# Nanobody mutations against a Lactococcus LysR family transcriptional regulator

The target is a LysR family transcriptional regulator from Lactococcus, possibly one domain of it: MTHFVIPQIFEQENDATHFGQLIIKSTSSFNALTELKNGYCELALISTSSRPILSADILVKKIFDDEIISVSKKPIESNVTSLIVSKSKMDVYNILEKNNPLFSNLPYTAVESTQDAISNIDINKNSATFISARFLKYFEKDYQYSYTGVKNSIYALYKSNNFHTDEILELIDEMKTHTK

The starting nanobody, numbered sequentially along its chain: QVQLVESGGGLVQAGDSLRLSCAASGRTSVLRAVAWFRQAPGKEREFVAAINSGGGSTYYADSVRGRFTISKDNAKNTVNLRMNSLKSEDTAIYYCAANLFFFLDYVSFEDAYAYWGQGTQVTVSS

Structure prediction before any mutation:
Amino acid sequence: MTHFVIPQIFEQENDATHFGQLIIKSTSSFNALTELKNGYCELALISTSSRPILSADILVKKIFDDEIISVSKKPIESNVTSLIVSKSKMDVYNILEKNNPLFSNLPYTAVESTQDAISNIDINKNSATFISARFLKYFEKDYQYSYTGVKNSIYALYKSNNFHTDEILELIDEMKTHTK
Amino acid sequence: QVQLVESGGGLVQAGDSLRLSCAASGRTSVLRAVAWFRQAPGKEREFVAAINSGGGSTYYADSVRGRFTISKDNAKNTVNLRMNSLKSEDTAIYYCAANLFFFLDYVSFEDAYAYWGQGTQVTVSS
Repeated sequence: MTHFVIPQIFEQENDATHFGQLIIKSTSSFNALTELKNGYCELALISTSSRPILSADILVKKIFDDEIISVSKKPIESNVTSLIVSKSKMDVYNILEKNNPLFSNLPYTAVESTQDAISNIDINKNSATFISARFLKYFEKDYQYSYTGVKNSIYALYKSNNFHTDEILELIDEMKTHTK
Repeated sequence: QVQLVESGGGLVQAGDSLRLSCAASGRTSVLRAVAWFRQAPGKEREFVAAINSGGGSTYYADSVRGRFTISKDNAKNTVNLRMNSLKSEDTAIYYCAANLFFFLDYVSFEDAYAYWGQGTQVTVSS
């Protein structure tokens, strides 16, 4: 639904989740921030390519990094002439097209999913796609890969004066433990 | 911490239907992803189906699409796999798996899921 990399991690549905006395929102980063500021939740999860700069009363804790890699059958710098871009990676493509010489001026084909993109590069061996480095081990044997420099990180946001801070920190710790 | 318990496995004949359930305990309200995987003897564990617990979006392996249905029962806080038109190649141990985050493009990968049940045996005889 949204145009930033995070929506594909957190599903775009507007929904509230309870954890003890906490109300947790998992929606677009803009909506999550708005609901946190308005008191409609105690903890907001967002994903972004840079650490958020927010008001002084909002604390920021990084949960994990999600680095983006390119994968291809052939070396990207010498043999790749086109990109296959899943809808979930269009924001990554837009960043790279503007900022990375290896990917600028390459034509692209949009596809629905990462699975479709991988199927495409298996057939069109002069093409490349983008995936999360979290899943590199499923590709590293059969594909060439390179880190793009794009890094989408998951951040937990909460207000500094929240009475539920102990519960918030406990949940954040559990998330960090279970998202390697 | 989250614990997952599968139920509903058993011995059935080809063509029969079977319904598996995955019950979650602990801090289950934070789980966004629930999936079923299966492992036949001598084979690698493979993806069967997944559901986003927030909005109900569902995903299926090609080998089961049209025959299996994954759904969430919010009243019981369970995720169910209804398996119709069972075939002998559906014989496997079926595992429930879950995660705090839903990794949309990676629903078929085991590493998308941090919590795993012990599995329930499904045997389909001819």

All structures and outcomes here are computational predictions, judged at the interface rather than measured.

## 1. Gly56Ala + Ser57Asp

With Gly56Ala + Ser57Asp in CDR2, the modelled interface deteriorates. In the starting design, our first incumbent, Gly56 grazes target Glu13 and Ser57 hydrogen-bonds to it. Aspartate may be repelled by that glutamate, but the candidate has no reliable pose in which to check.

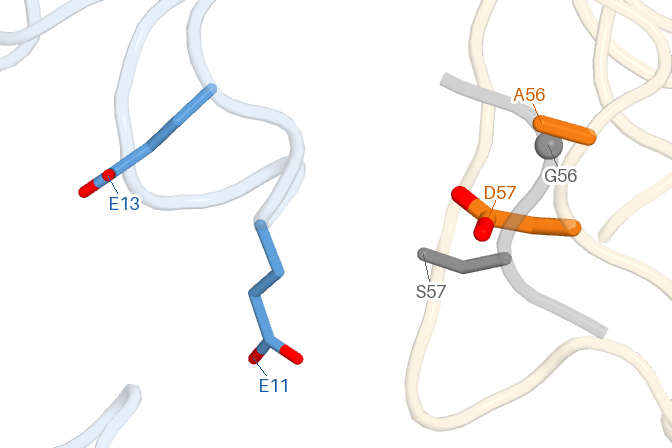
Ser57Asp and Gly56Ala near target Glu11 and Glu13, with old side chains gray, new ones orange and target residues blue. Each close-up shows one of several predicted models, with close polar atoms joined by dashes; only those that persist from model to model count as bonds in the text.

## 2. Gly54Ser + Ala112Gly

Gly54Ser in CDR2 + Ala112Gly in CDR3 weakens the modelled interaction. The original residues only brush target Asp15 and Phe135, respectively. Such light contacts do not explain why the candidate's placement becomes uncertain.

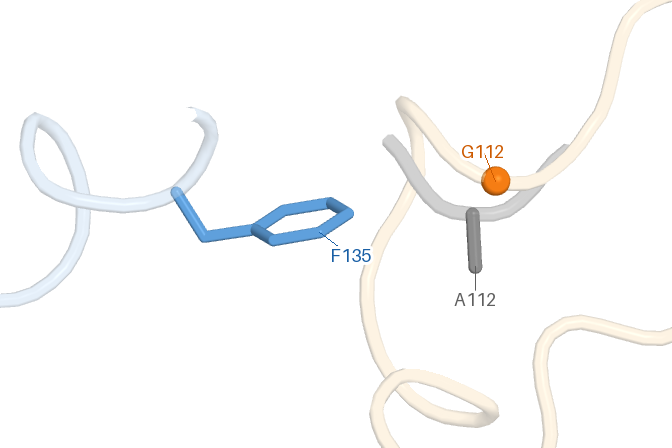
Ala112Gly beside target Phe135.

## 3. Tyr106Ser + Asp111Thr

The CDR3 pair Tyr106Ser + Asp111Thr makes the modelled interface worse, leaving no dependable pose. Tyr106 normally rests against target Thr114, Ser132 and Phe135 and hydrogen-bonds to the Ser132 backbone. Asp111 forms a salt bridge with target Lys137 and lies against Phe135 and Tyr138. Losing the ring, the charge or both could be responsible.

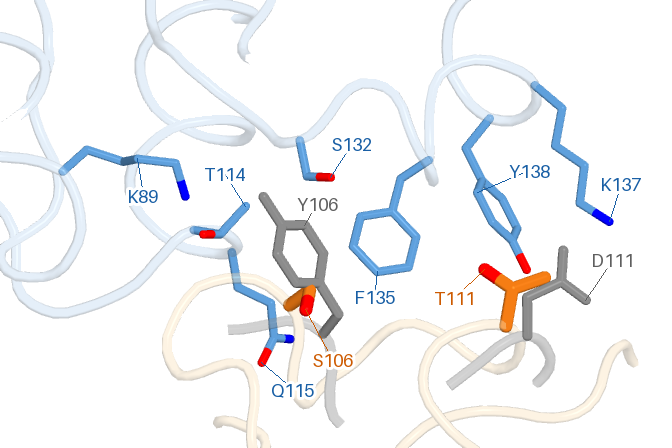
Asp111Thr and Tyr106Ser among target residues including Thr114, Ser132, Phe135 and Lys137.

## 4. Tyr106Phe + Tyr115Phe

Tyr106Phe + Tyr115Phe, both in CDR3, gives a weaker modelled interaction and an unresolved pose. The rings remain, but the hydroxyls go. Since the incumbent's Tyr106 hydrogen-bonds to the target's Ser132 backbone and its Tyr115 to target Glu174, at least one hydroxyl probably matters.

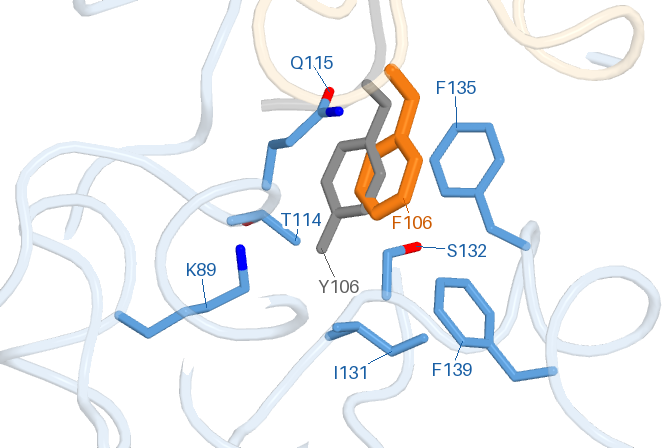
Tyr106Phe near target Lys89, Thr114, Ser132 and Phe135.

## 5. Gly54Asp + Phe109Lys

Under Gly54Asp + Phe109Lys, the modelled interface deteriorates and cannot be placed with confidence. CDR3's Phe109 had nestled against target Phe135, Tyr138 and Phe139, an aromatic patch likely to suit a charged lysine poorly. The new Asp54 could also be repelled by target Asp15.

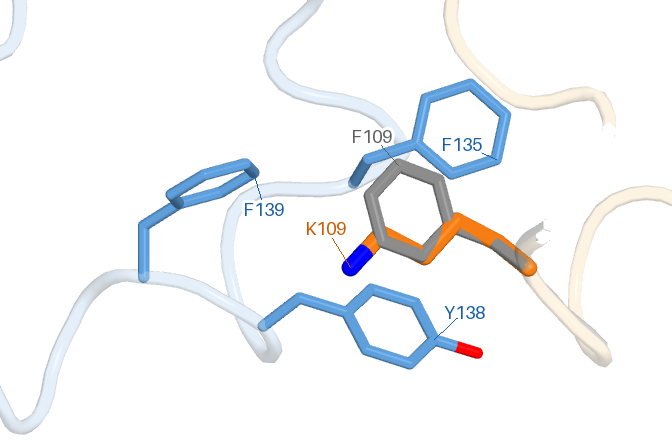
Phe109Lys, overlaid on the earlier design's pose, with target Phe135, Tyr138 and Phe139.

## 6. Tyr106Phe + Asp111Gly

The modelled interaction weakens with Tyr106Phe + Asp111Gly, and no trustworthy pose emerges. The pair removes the hydroxyl near target Ser132 and the carboxylate that pairs with target Lys137. Glycine may also loosen CDR3.

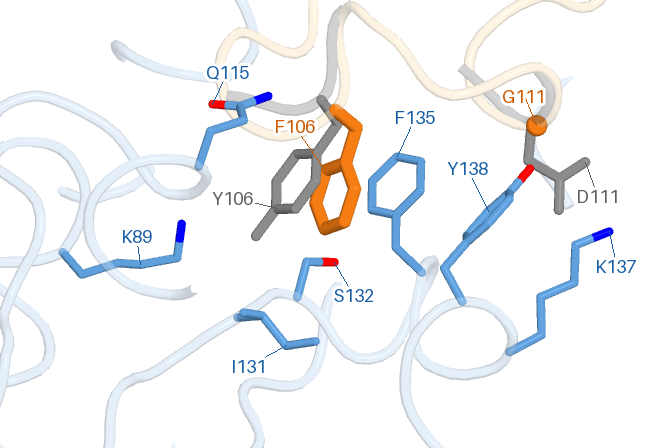
Tyr106Phe and Asp111Gly, overlaid on the earlier design's pose, near target Ser132, Phe135, Lys137 and Tyr138.

## 7. Gly54Asn + Asp111Ser

Gly54Asn + Asp111Ser yields a poorer modelled interface, with no settled pose. Serine cannot reproduce the salt bridge to target Lys137. Yet every replacement of Gly54 so far has also accompanied a decline, so the CDR2 turn may need glycine's backbone freedom.

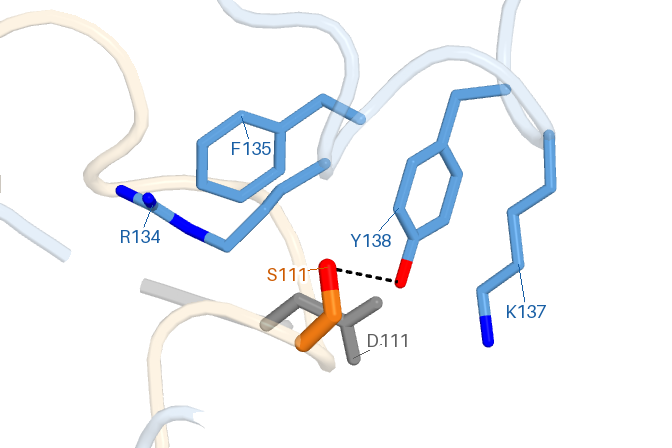
Asp111Ser near target Arg134, Phe135, Lys137 and Tyr138.

## 8. Phe109Tyr + Ala112Val

Phe109Tyr + Ala112Val leaves the modelled interface about level. Tyr109 keeps the contacts with target Phe135, Tyr138 and Phe139, and Val112 sits more fully against Phe135. However, the pose shifts, and binder Ser29 and Val30 lose their hold on target His18 and Phe19. The aromatic patch appears to accept either ring, and the starting design remains the incumbent.

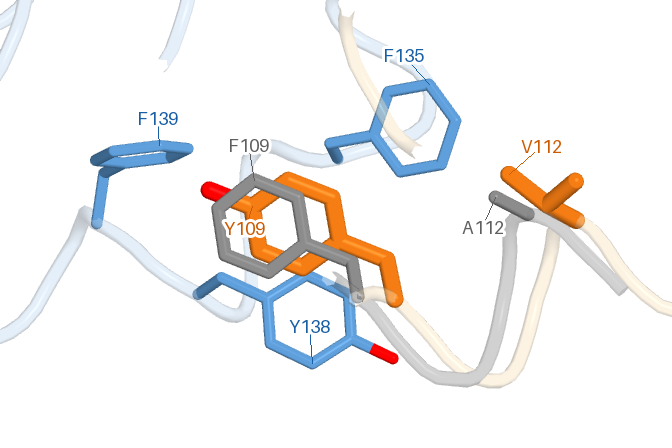
Phe109Tyr and Ala112Val against target Phe135, Tyr138 and Phe139.

## 9. Gly55Tyr + Tyr59Val

Combining Gly55Tyr + Tyr59Val in CDR2 weakens the modelled interaction and leaves the docking uncertain. Gly55 only skims target Glu13, and Tyr59 has no consistent target contact, so lost contacts offer little explanation. A bulky ring at 55 might crowd the turn.

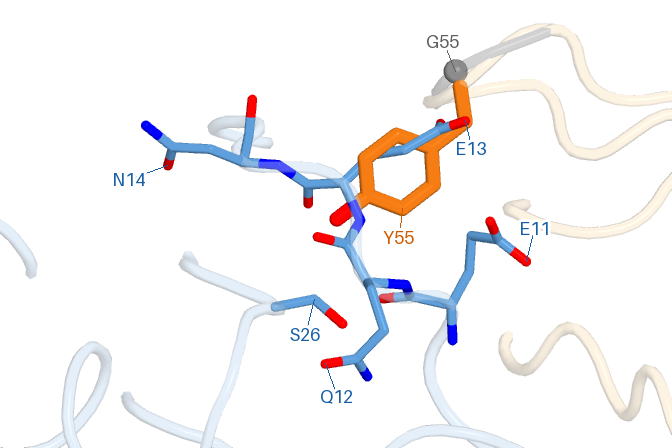
Gly55Tyr, overlaid on the earlier design's pose, near target Glu11, Gln12 and Glu13.

## 10. Gly56Gln + Glu110Phe

The modelled interface deteriorates with Gly56Gln in CDR2 + Glu110Phe in CDR3. The old residues make only glancing contact with target Glu13 and Tyr138, respectively. Without a credible new pose, the cause remains unclear.

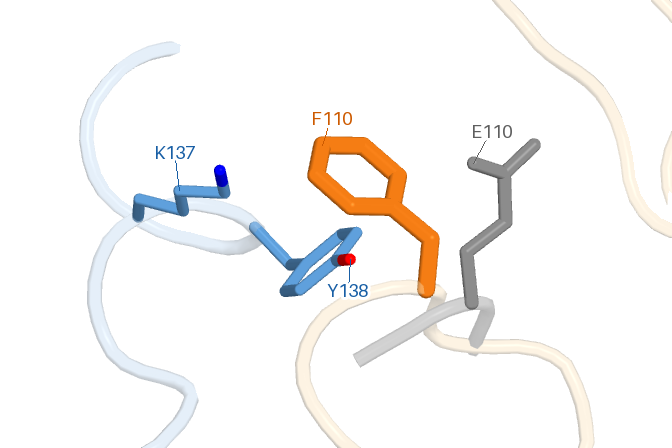
Glu110Phe near target Lys137 and Tyr138.

## 11. Gly55Lys + Leu104Ile

With Gly55Lys + Leu104Ile, the modelled interface improves. Lys55 lies against target Glu11, where glycine had merely brushed Glu13, and its positive charge plausibly suits this acidic loop. In CDR3, Ile104 makes no steady contact, whereas leucine grazed Glu11, though it could still help by shaping the loop. Both mutations pass into the new incumbent.

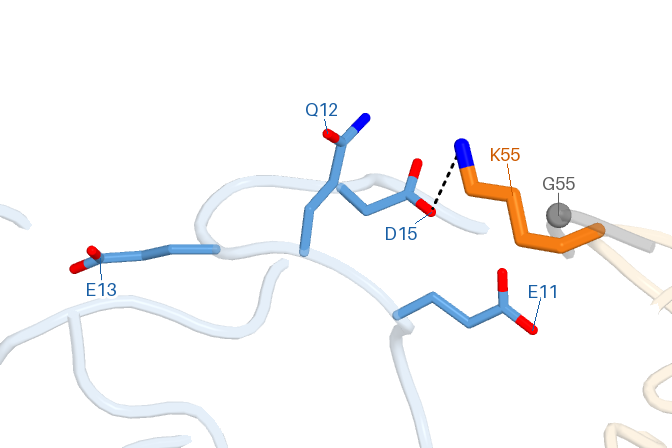
Gly55Lys beside target Glu11, Gln12, Glu13 and Asp15.

## 12. Ser29Thr + Leu100Trp

Ser29Thr in CDR1 + Leu100Trp in CDR3 makes the modelled interaction stronger. Leu100 touched target Glu174 and Met175, while the larger tryptophan spans Thr17, Phe19, Ile24, Leu171 and Met175, apparently filling a mostly hydrophobic hollow.

Position 29 stays in light contact, but its neighbours rearrange. Binder Arg27 gains a backbone hydrogen bond with target Gly20 and a salt bridge with Glu167, and binder Thr28 bonds to the target's His18 backbone. Either mutation could contribute, and this candidate becomes the incumbent.

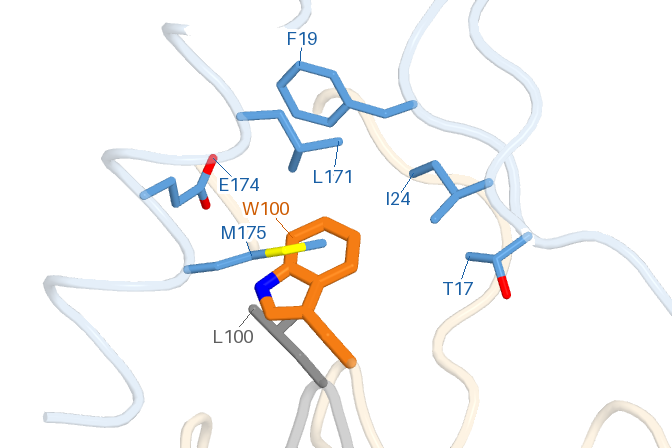
Leu100Trp among target Thr17, Phe19, Ile24, Leu171, Glu174 and Met175.

## 13. Thr29Ser + Val34Met

Thr29Ser + Val34Met, both in CDR1, sharply weakens the modelled interaction. Ser29 gains a hydrogen bond to the target's His18 backbone and contact with Phe19, but the bonds just acquired by binder Arg27 and Thr28 disappear. Neither residue at 34 steadily touches the target, so methionine may act by disturbing the loop's support. A local gain can come with larger losses nearby.

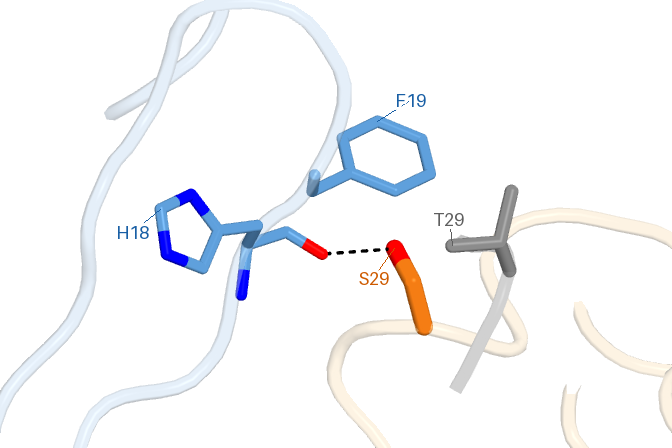
Thr29Ser beside target His18 and Phe19.

## 14. Phe101Tyr + Tyr115Trp

With Phe101Tyr + Tyr115Trp in CDR3, the modelled interface worsens. Phe101 occupied a pocket lined by target Phe10, Leu45, Phe64, Ile154 and Thr179. Of these, tyrosine keeps only Ile154, perhaps because its hydroxyl is costly to bury. Trp115 stays against target His178 but lacks the hydrogen bond to Glu174, and the pose shifts at the expense of CDR1 bonds.

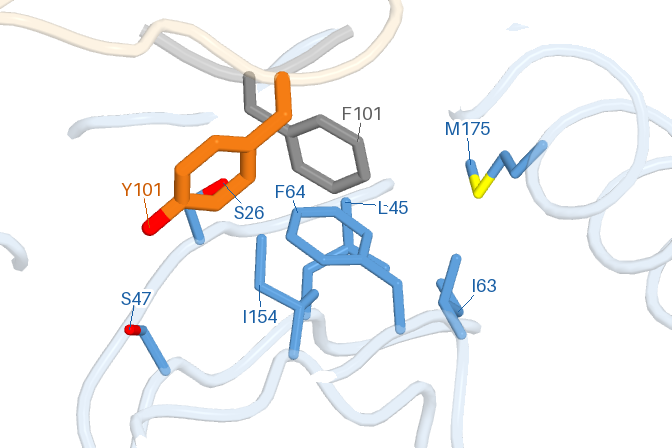
Phe101Tyr near target residues including Leu45, Ile63, Phe64 and Ile154.

## 15. Ser57Asp + Tyr115Trp

Ser57Asp + Tyr115Trp produces a weaker modelled interaction. Asp57 loses serine's light touch on target Glu11, again consistent with repulsion from the acidic loop. Trp115 hydrogen-bonds to target His178 instead of Glu174. As the pose moves, binder Arg27 trades target Phe19, Gly20 and Glu167 for Glu174.

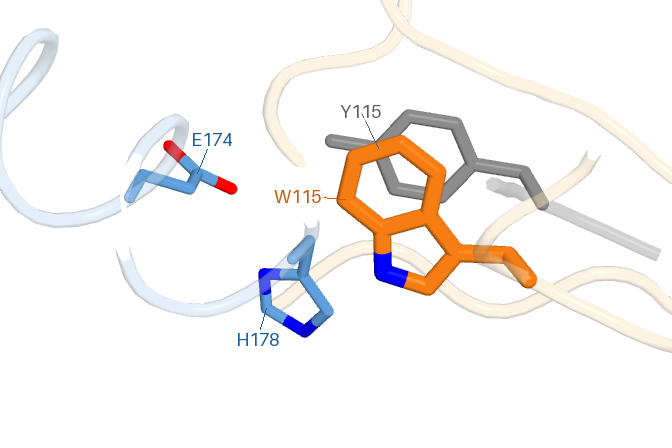
Tyr115Trp beside target Glu174 and His178.

## 16. Arg27Tyr + Lys55Ser

Arg27Tyr + Lys55Ser improves the modelled interface. In CDR1, Tyr27 gives up arginine's salt bridges with target Glu167 and Glu170 and lies against Phe19 and Leu171. Binder Thr29 now hydrogen-bonds to target Thr17 and His18, and binder Val30 regains Phe19.

In CDR2, Ser55 swaps lysine's salt bridge with target Glu11 for a hydrogen bond and also touches Gln12. Close fit may matter more than charge pairing at these sites, though the mutations' effects cannot be separated. Both are kept.

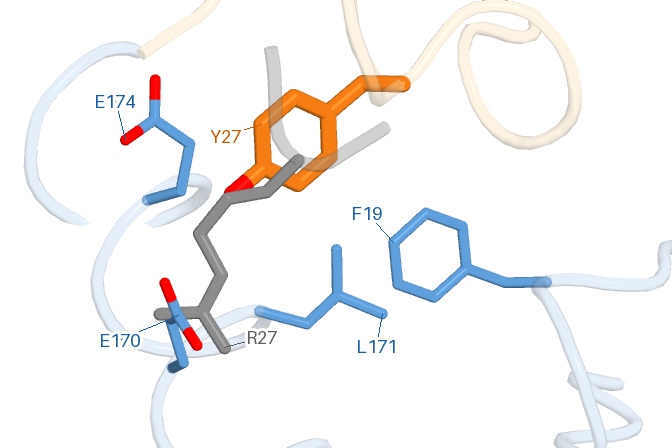
Arg27Tyr, with the old binder overlaid on the new pose, near target Phe19, Glu170, Leu171 and Glu174.

## What the predictions favor

Candidate 16 is the best overall, carrying Arg27Tyr + Ser29Thr + Gly55Ser + Leu100Trp + Leu104Ile relative to the start. Its modelled interaction is far stronger than the starting design's, and its predicted interface is moderately confident.

Final sequence: QVQLVESGGGLVQAGDSLRLSCAASGYTTVLRAVAWFRQAPGKEREFVAAINSGSGSTYYADSVRGRFTISKDNAKNTVNLRMNSLKSEDTAIYYCAANWFFFIDYVSFEDAYAYWGQGTQVTVSS

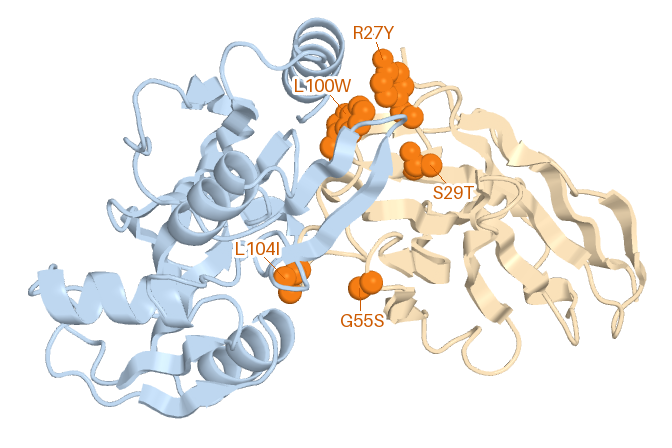
The final complex, with the target pale blue, the binder pale orange and side chains that differ from the start as orange spheres.

Because mutations came in pairs, preferences at single positions are inferences. The predictions favor large hydrophobic rings on the binder: Tyr27 against target Phe19 and Leu171, Trp100 against Leu171 and Met175, and Phe101 in the pocket around Phe10, Phe64 and Ile154. Binder Phe103 and a phenylalanine or tyrosine at 109 cover the surface around target Phe135.

They also favor keeping the binder's polar anchors: Asp105 at target Ser88 and Thr114, Tyr106 at the Ser132 backbone, Asp111 at Lys137 and Tyr115 at Glu174. In CDR2, neutral hydrogen-bond donors such as Ser55 and Ser57 suit target Glu11, while CDR1's Thr29 engages target Thr17 and His18.

On the binder, the predictions argue against acidic residues at 54 or 57, replacing Gly54 or Gly56, methionine at 34, tyrosine at 101, lysine at 109, and giving up Tyr106, Asp111 or Tyr115.